Designing a minibinder against a peptidase C-terminal domain protein

A phenylalanine on a beta strand marks the binding site of this target, a peptidase C-terminal archaeal/bacterial domain-containing protein from Verrucomicrobiota. All structures and binding effects here are computed, not measured.

Target sequence: MKLRFLCAFSVALTLAGVRAQEADNEVEARRVALELAGAFSNDGFKIRDGHWAGEVKNDSPAVIAVNLYAGNQYWFSVGSNEKDAKFSVTLNDETGQPVPADDYHGEATAAAGFSPTTSGQYFVSISPSDPAAGTFCLVYSYK

Starting binder, 65 residues: QYSEEELKEFGEKHVKRNENGIYYIPSKYAKGFTMEELAEIFKLDPEEMKKRGETDFLPPEEREQ

Folding the sequences together gives this model.
């Protein structure tokens, strides 16, 4: 058996295992995010269909574009697959300037509440601090 | 450090759209940019995006064209 063939086979198996773990991490992050968003639904918020999930690494935020409408109230709920995750959820307007938001922090969760006065594009940033990397899921809701 | 043209080209290459129509920049591509630079990166050309059939970034009233 050629050594090069065996090495290629081992690399392929390693990549499949990494992708399965990433999928499991995103499923858990989504479960956590939806649990938090469910709490806001008790206050009359509707969860927007769809979610974002992914990894955040190396002191660099994940940045997610959302379209918001003046006159609505929004909550951006984020969950992590890590139970001890510490992170922030922040909002910026279309020029990159921060907007004021209500903060919520819980176990492996954080949320930002915002009621825009101008309709348009905004950015949600997920910034991990401890650990400085992780898997996250964003859902958001409105009323 | 970056020109407006470089930021636009970066955005056209690295701004991603997930299966739910949500636009984002993965953390691995966002490193080293300020939020002002990232906002420029997200300024997608609406006419170019319409040619590609990508209109989810538009307000709902504009999506139904």
């Amino acid at each position: 058996m050629k050594l090069r063939f065996l090495c290629a086979f081992s690399v392929a198996l390693t990549l499949a295992g990494v992708r399965a773990q990433e999928a499991d991490n995103e499923v858990e992050a989504r479960r956590v995010a939806l649990e938090l968003a469910g709490a806001f639904s008790n206050d009359g918020f509707k969860i927007r269909d769809g979610h974002w999930a992914g990894e955040v690494k190396n002191d660099s935020p994940a940045v997610i574009a959302v379209n918001l409408y003046a006159g609505n109230q929004y909550w951006f709920s984020v969950g992590s697959n890590e139970k001890d995750a510490k992170f922030s959820v922040t909002l910026n307007d279309e020029t990159g300037q921060p907007v004021p938001a209500d903060d919520y922090h819980g176990e492996a969760t954080a949320a930002a509440g915002f009621s825009p006065t101008t309709s348009g594009q905004y950015f949600v940033s997920i910034s991990p601090s401890d650990p400085a990397a992780g898997t996250f899921c964003l859902v958001y809701s409105y009323k | 450090q970056y020109s407006e043209e470089e930021l636009k080209e970066f955005g056209e290459k690295h701004v991603k759209r997930n299966e739910n129509g949500i636009y984002y920049i993965p953390s691995k591509y966002a490193k080293g940019f300020t939020m002002e630079e990232l906002a420029e990166i997200f300024k997608l050309d609406p006419e170019e995006m319409k040619k590609r059939g990508e209109t989810d970034f538009l307000p709902p009233e504009e999506r139904e064209q």

At the start, the binder's second strand pairs with target Val63 and Ala65, and its second helix covers that phenylalanine, target Phe123. Each step makes substitutions in the template, the best binder so far. Residues belong to the binder unless marked as the target's.

1. Does the D56N variant bind more tightly than the template? Result: No, it is predicted to bind about as tightly. Loop residue Asp56 only grazes target Asn67, and Asn56 makes no lasting contact, so the charge probably matters little. The template stays.

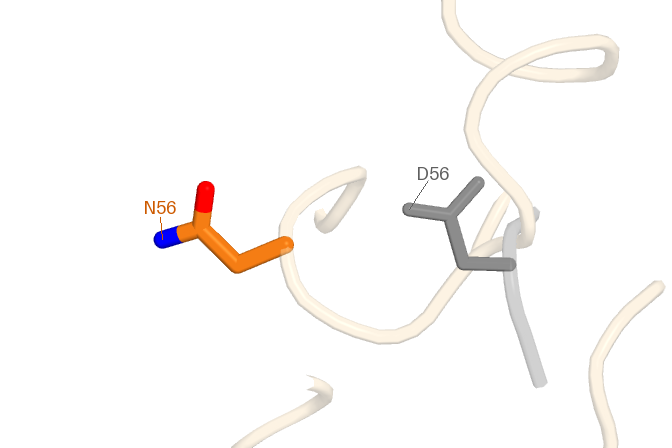
D56N, with the old binder laid onto the new pose and no target residue near enough to draw; close-ups show old side chains gray, new ones orange and target residues blue. Only one of the repeated predictions is pictured each time, with dashes for its possible hydrogen bonds; the text goes by what most predictions agree on, which may be fewer bonds.

2. Is M35Q a neutral change for binding? Result: No, it is predicted to be detrimental. Met35, in the second helix, rests against target Asn92, Gly96 and Phe123. Gln35 loses the ring contact, and Lys31 loses its backbone hydrogen bond to target Ser60. A polar amide probably suits the aromatic surface less well. Met35 stays.

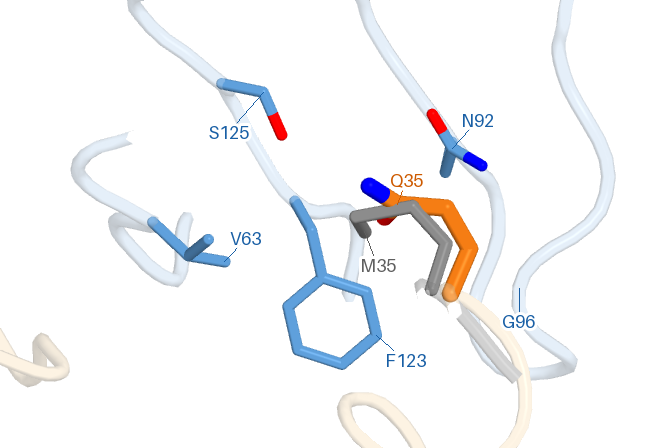
M35Q with target Val63, Asn92, Gly96, Phe123 and Ser125.

3. Do N18M, I25M and F57L leave binding unchanged? Result: No, predicted binding falls sharply. In the template, strand residues Asn18 and Ile25 and loop residue Phe57 hydrogen-bond to target His51, Val63 and Asn67, respectively. The variant cannot be placed reliably, so contacts cannot explain the loss. All three substitutions are dropped.

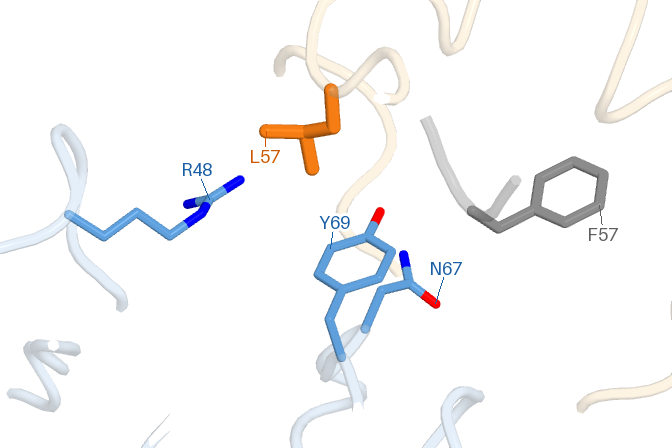
F57L, laid onto the earlier pose, with target Arg48, Asn67 and Tyr69.

4. Would I25L strengthen the binder's grip? Result: Yes, it strengthens modelled binding. Leu25 keeps the second strand's backbone pairing with target Val63, while Ala30 gains contact with target Pro61. Moving the side chain's branch point may let the neighboring loop settle closer. I25L joins the template.

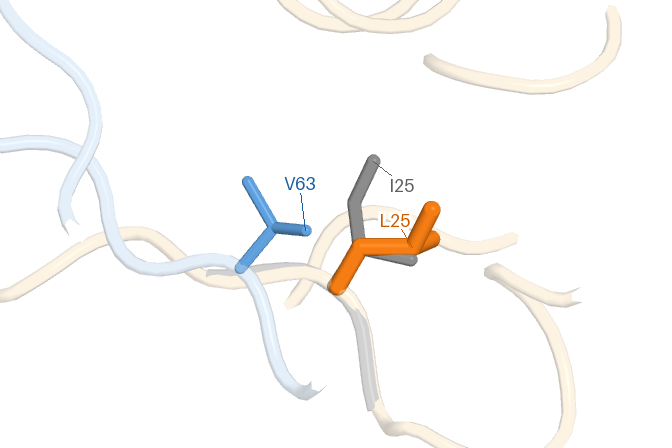
I25L with target Val63.

5. Does the N20L variant bind more tightly than the template? Result: No, it is predicted to bind far less tightly. Loop residue Asn20 hydrogen-bonds to both the backbone and side chain of target His51. Leucine lies against target Gly50 and His51 but makes neither bond, suggesting that nonpolar contact is a poor replacement here. Asn20 stays.

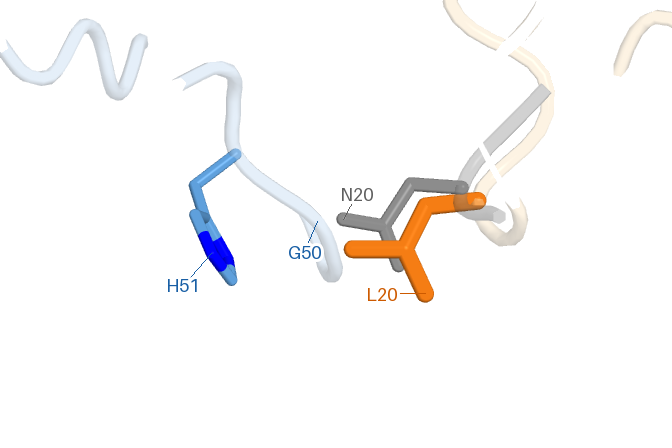
N20L with target Gly50 and His51.

6. Are Y23I, Y24M and A30N together neutral? Result: No, they are predicted to be strongly detrimental. In the second strand, Ile23 keeps the pairing with target Ala65, but Met24 touches only target Trp52, whereas the broader Tyr24 also reaches target Ile64. In the following loop, Asn30 bonds to the backbone of target Pro61, while Ser27 and Lys31 lose backbone bonds to target Ser60. Either region could be responsible, and the template stays.

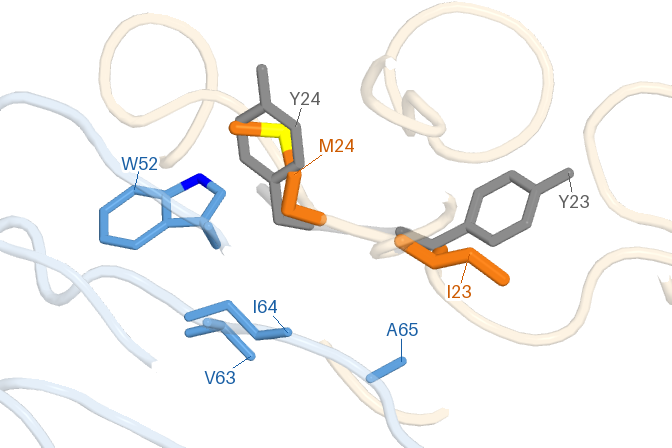
Y24M and Y23I with target Trp52, Val63, Ile64 and Ala65.

7. Does K28I leave binding unchanged? Result: Yes, predicted binding is essentially unchanged. This loop position seems peripheral: lysine brushes target Lys57, and isoleucine brushes target Ser60. A new salt bridge from Lys31 to target Asp59 brings no evident gain. Lys28 stays.

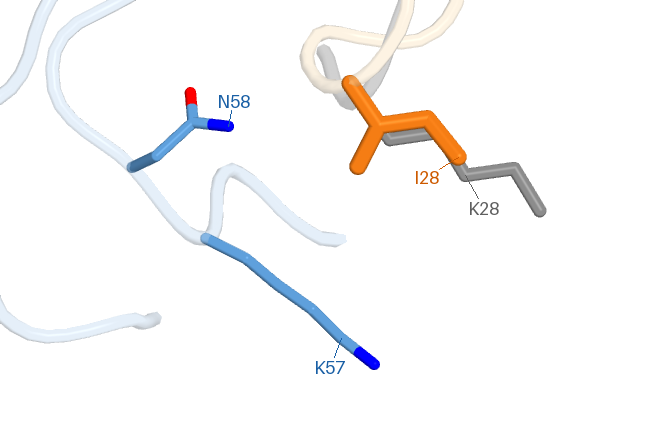
K28I with target Lys57 and Asn58.

8. Would L38I strengthen the grip? Result: Yes, it strengthens computed binding. In the second helix, Leu38 hardly reaches target Val63, whereas Ile38 sits against it, probably because its branching fits that nonpolar surface better. Lys31 also trades packing against target Ser60 for a salt bridge with target Asp59. L38I is carried forward.

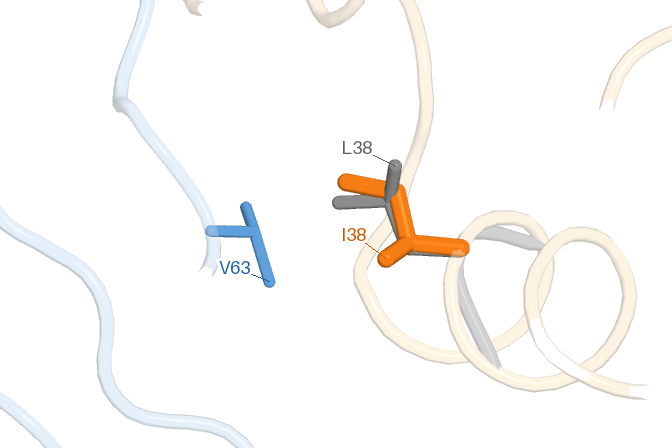
L38I with target Val63.

9. Does the variant with N20R, F57Y and R63Q bind more tightly? Result: No, it is predicted to bind about as tightly. All three sit in loops. Arg20 keeps contact with target Gly50 but loses both bonds to target His51, and neither ring at position 57 makes a lasting contact. Gln63 gains a hydrogen bond to target Asn67, and Pro60 meets target Gln121, so gains may offset losses. The template stays.

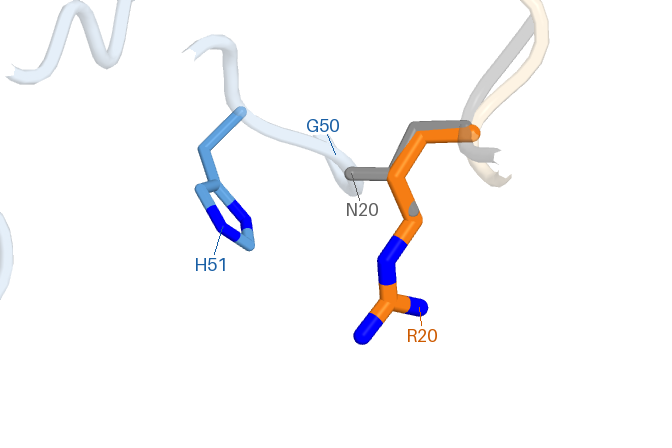
N20R with target Gly50 and His51.

10. Are N20L, F42K and F57Q together neutral? Result: No, they are predicted to be highly detrimental. No reliable bound arrangement emerges. N20L is already costly alone, and lysine may add to the harm by placing charge where helix residue Phe42 covers target Val63, Ala65 and Phe123. Phe57 has no stable contact to lose. None is kept.

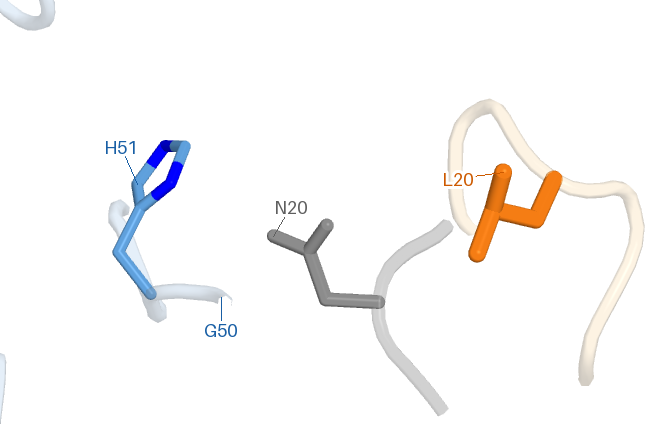
N20L, laid onto the earlier pose, with target Gly50 and His51.

11. Do N20D, E37Q and P46F leave binding unchanged? Result: No, predicted binding goes up. Asp20 keeps the bond to the backbone of target His51, though not to its side chain. In the second helix, position 37 remains out of contact, while Phe46 reaches target Gln121, which proline does not. Contact with target Val63 passes from Phe42 to Met35, and Phe57 and Pro59 engage target Asn67. The added ring plausibly helps, but its effect is not isolated. All three join the template.

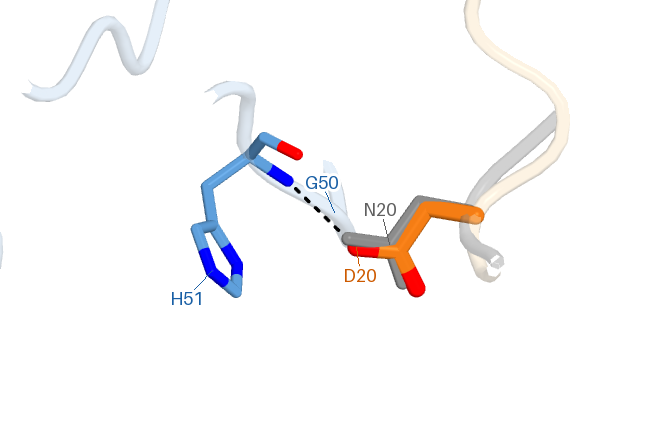
N20D with target Gly50 and His51.

12. Would A30Q, A39L and F46L strengthen the grip? Result: No, they greatly weaken the predicted grip. In the template, loop residue Ala30 meets target Pro61, helix residue Ala39 meets target Thr95 and Phe123, and Phe46 meets target Gln121. Enlarging the alanines may crowd the interface, but no dependable structure shows this. The template stays.

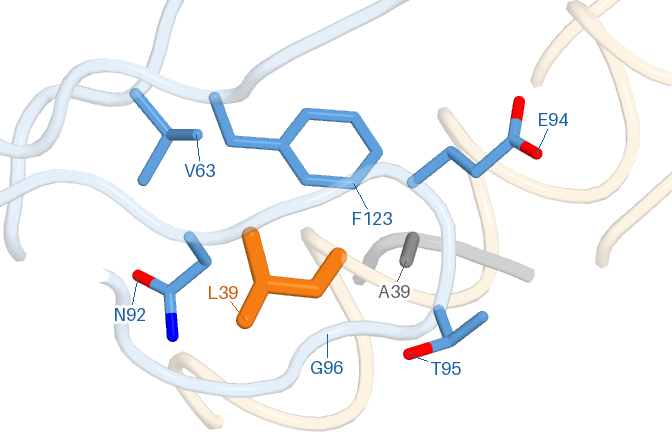
A39L with target residues including Thr95 and Phe123.

13. Does the variant with S27M, A30S and P59V bind more tightly? Result: No, it is predicted to bind far less tightly. Loop residue Ser27 hydrogen-bonds to target Lys57 and Ser60, whereas methionine, lacking a hydroxyl, offers only packing. Ser30 gains a bond to the backbone of target Pro61, but Val59 only skims target Asn67, and Glu61 loses its bond to target Tyr69. Losing Ser27's bonds is one plausible cause. None is kept.

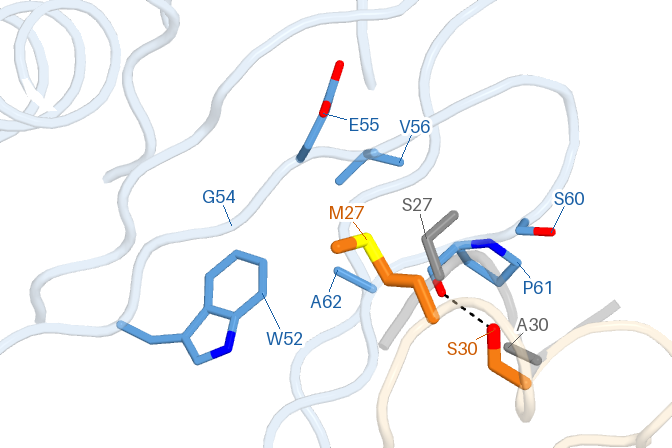
S27M and A30S with target residues including Val56, Ser60, Pro61 and Ala62.

14. Is N18D a neutral change? Result: Yes, it is predicted to be about neutral. Asn18, in the first strand, bonds to the backbone of target His51, while aspartate only grazes target His51 and Trp52. That bond appears dispensable, though the template keeps Asn18.

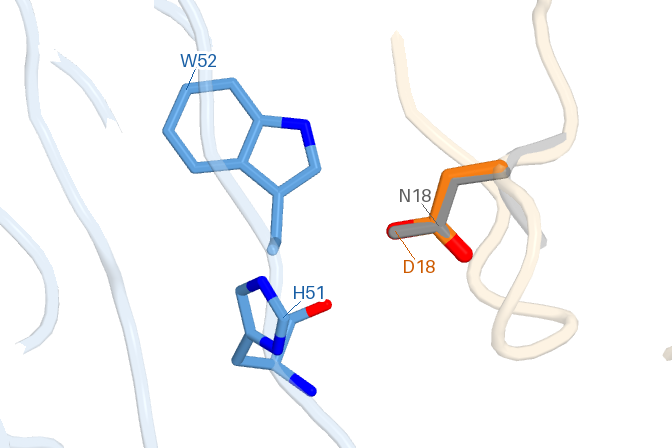
N18D with target His51 and Trp52.

15. Does Y23Q leave binding unchanged? Result: No, predicted binding goes down. Strand pairing with target Ala65 survives, but Ala30 leaves target Pro61, Phe46 leaves target Gln121, and Glu61 loses its bond to target Tyr69. Leu58 and Pro59 gain contacts around target Tyr69, apparently without compensating. The ring may help indirectly by positioning the binder. Tyr23 stays.

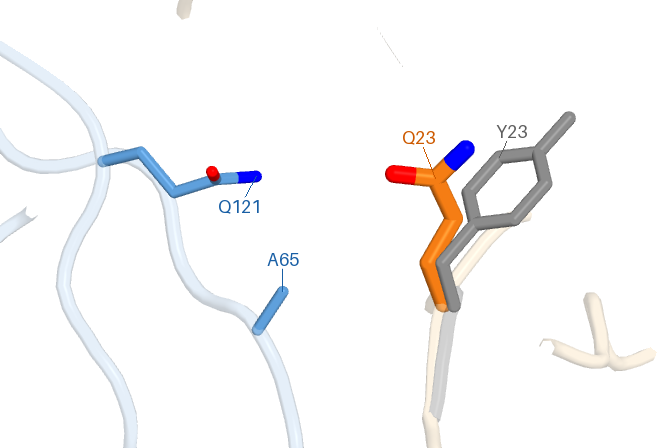
Y23Q with target Ala65 and Gln121.

16. Would A30G, M35L and E61V strengthen the grip? Result: No, the modelled grip is much weaker. Gly30, lacking a methyl group, loses target Pro61. Branched Leu35 only skims the patch that methionine covers and misses target Phe123. Loop residue Val61 holds target Tyr69 through its backbone alone, and Phe57 loses its bond to target Asn67. These effects cannot be separated, and the template stays.

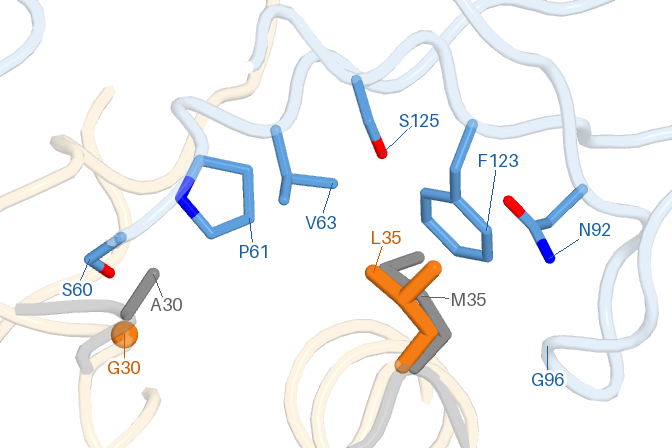
M35L and A30G with target residues including Pro61, Val63 and Phe123.

17. Does the variant with Y23F, F46L and P59Y bind more tightly? Result: No, it is predicted to bind less tightly. Phe23 preserves strand pairing, but the smaller Leu46 misses target Gln121, and loop residue Tyr59 scarcely reaches target Asn67. Ala30, Phe57 and Glu61 also lose contacts. Together these losses seem to outweigh new contacts from the binder's tail to target Tyr69 and Tyr142. None is kept.

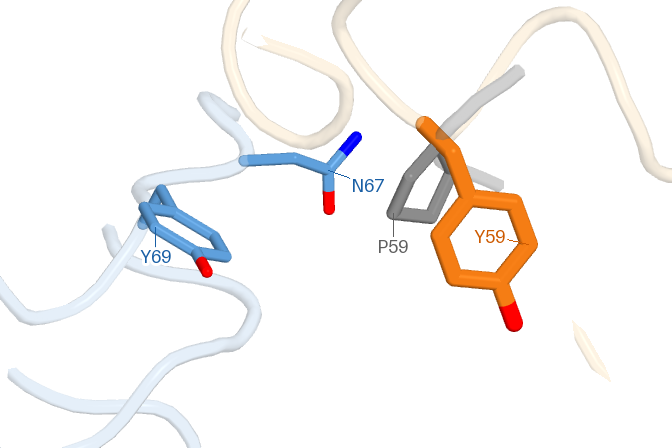
P59Y with target Asn67 and Tyr69.

The best design is the template from step 11, carrying N20D, I25L, E37Q, L38I and P46F. It is predicted to bind far better than the start, with a confidently modelled interface.

Final sequence: QYSEEELKEFGEKHVKRNEDGIYYLPSKYAKGFTMEQIAEIFKLDFEEMKKRGETDFLPPEEREQ

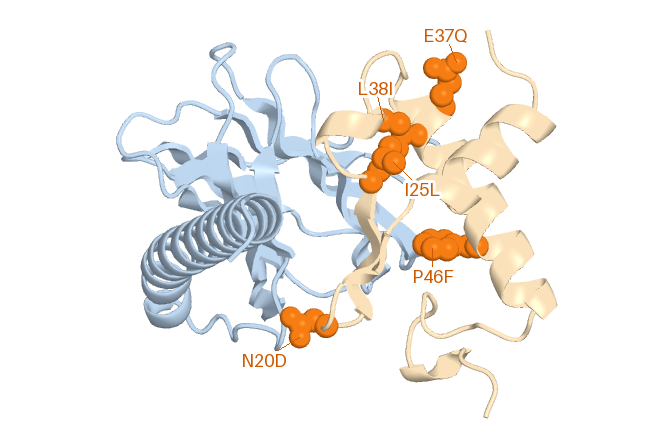
The final complex, with the target pale blue, the binder pale orange and side chains that differ from the start as orange spheres.

The predictions favor a binder strand paired with target Val63 and Ala65, with tyrosine at 23 and leucine at 25. They also favor a nonpolar helix face over target Val63 and Phe123, with methionine at 35 and isoleucine at 38. Position 20 suits a polar side chain, such as asparagine or aspartate, that can bond to the backbone of target His51.

Combined substitutions give less certain support for aromatic rings at 24, 42 and 46, a hydrogen-bonding serine at 27, small alanines at 30 and 39, and Pro59 and Glu61 beside target Asn67 and Tyr69. Positions 18, 28 and 56 tolerate the single substitutions tried. The predictions argue against leucine at 20 and glutamine at 23 or 35, and more tentatively against bulk at 27 or 39 and charge at 42.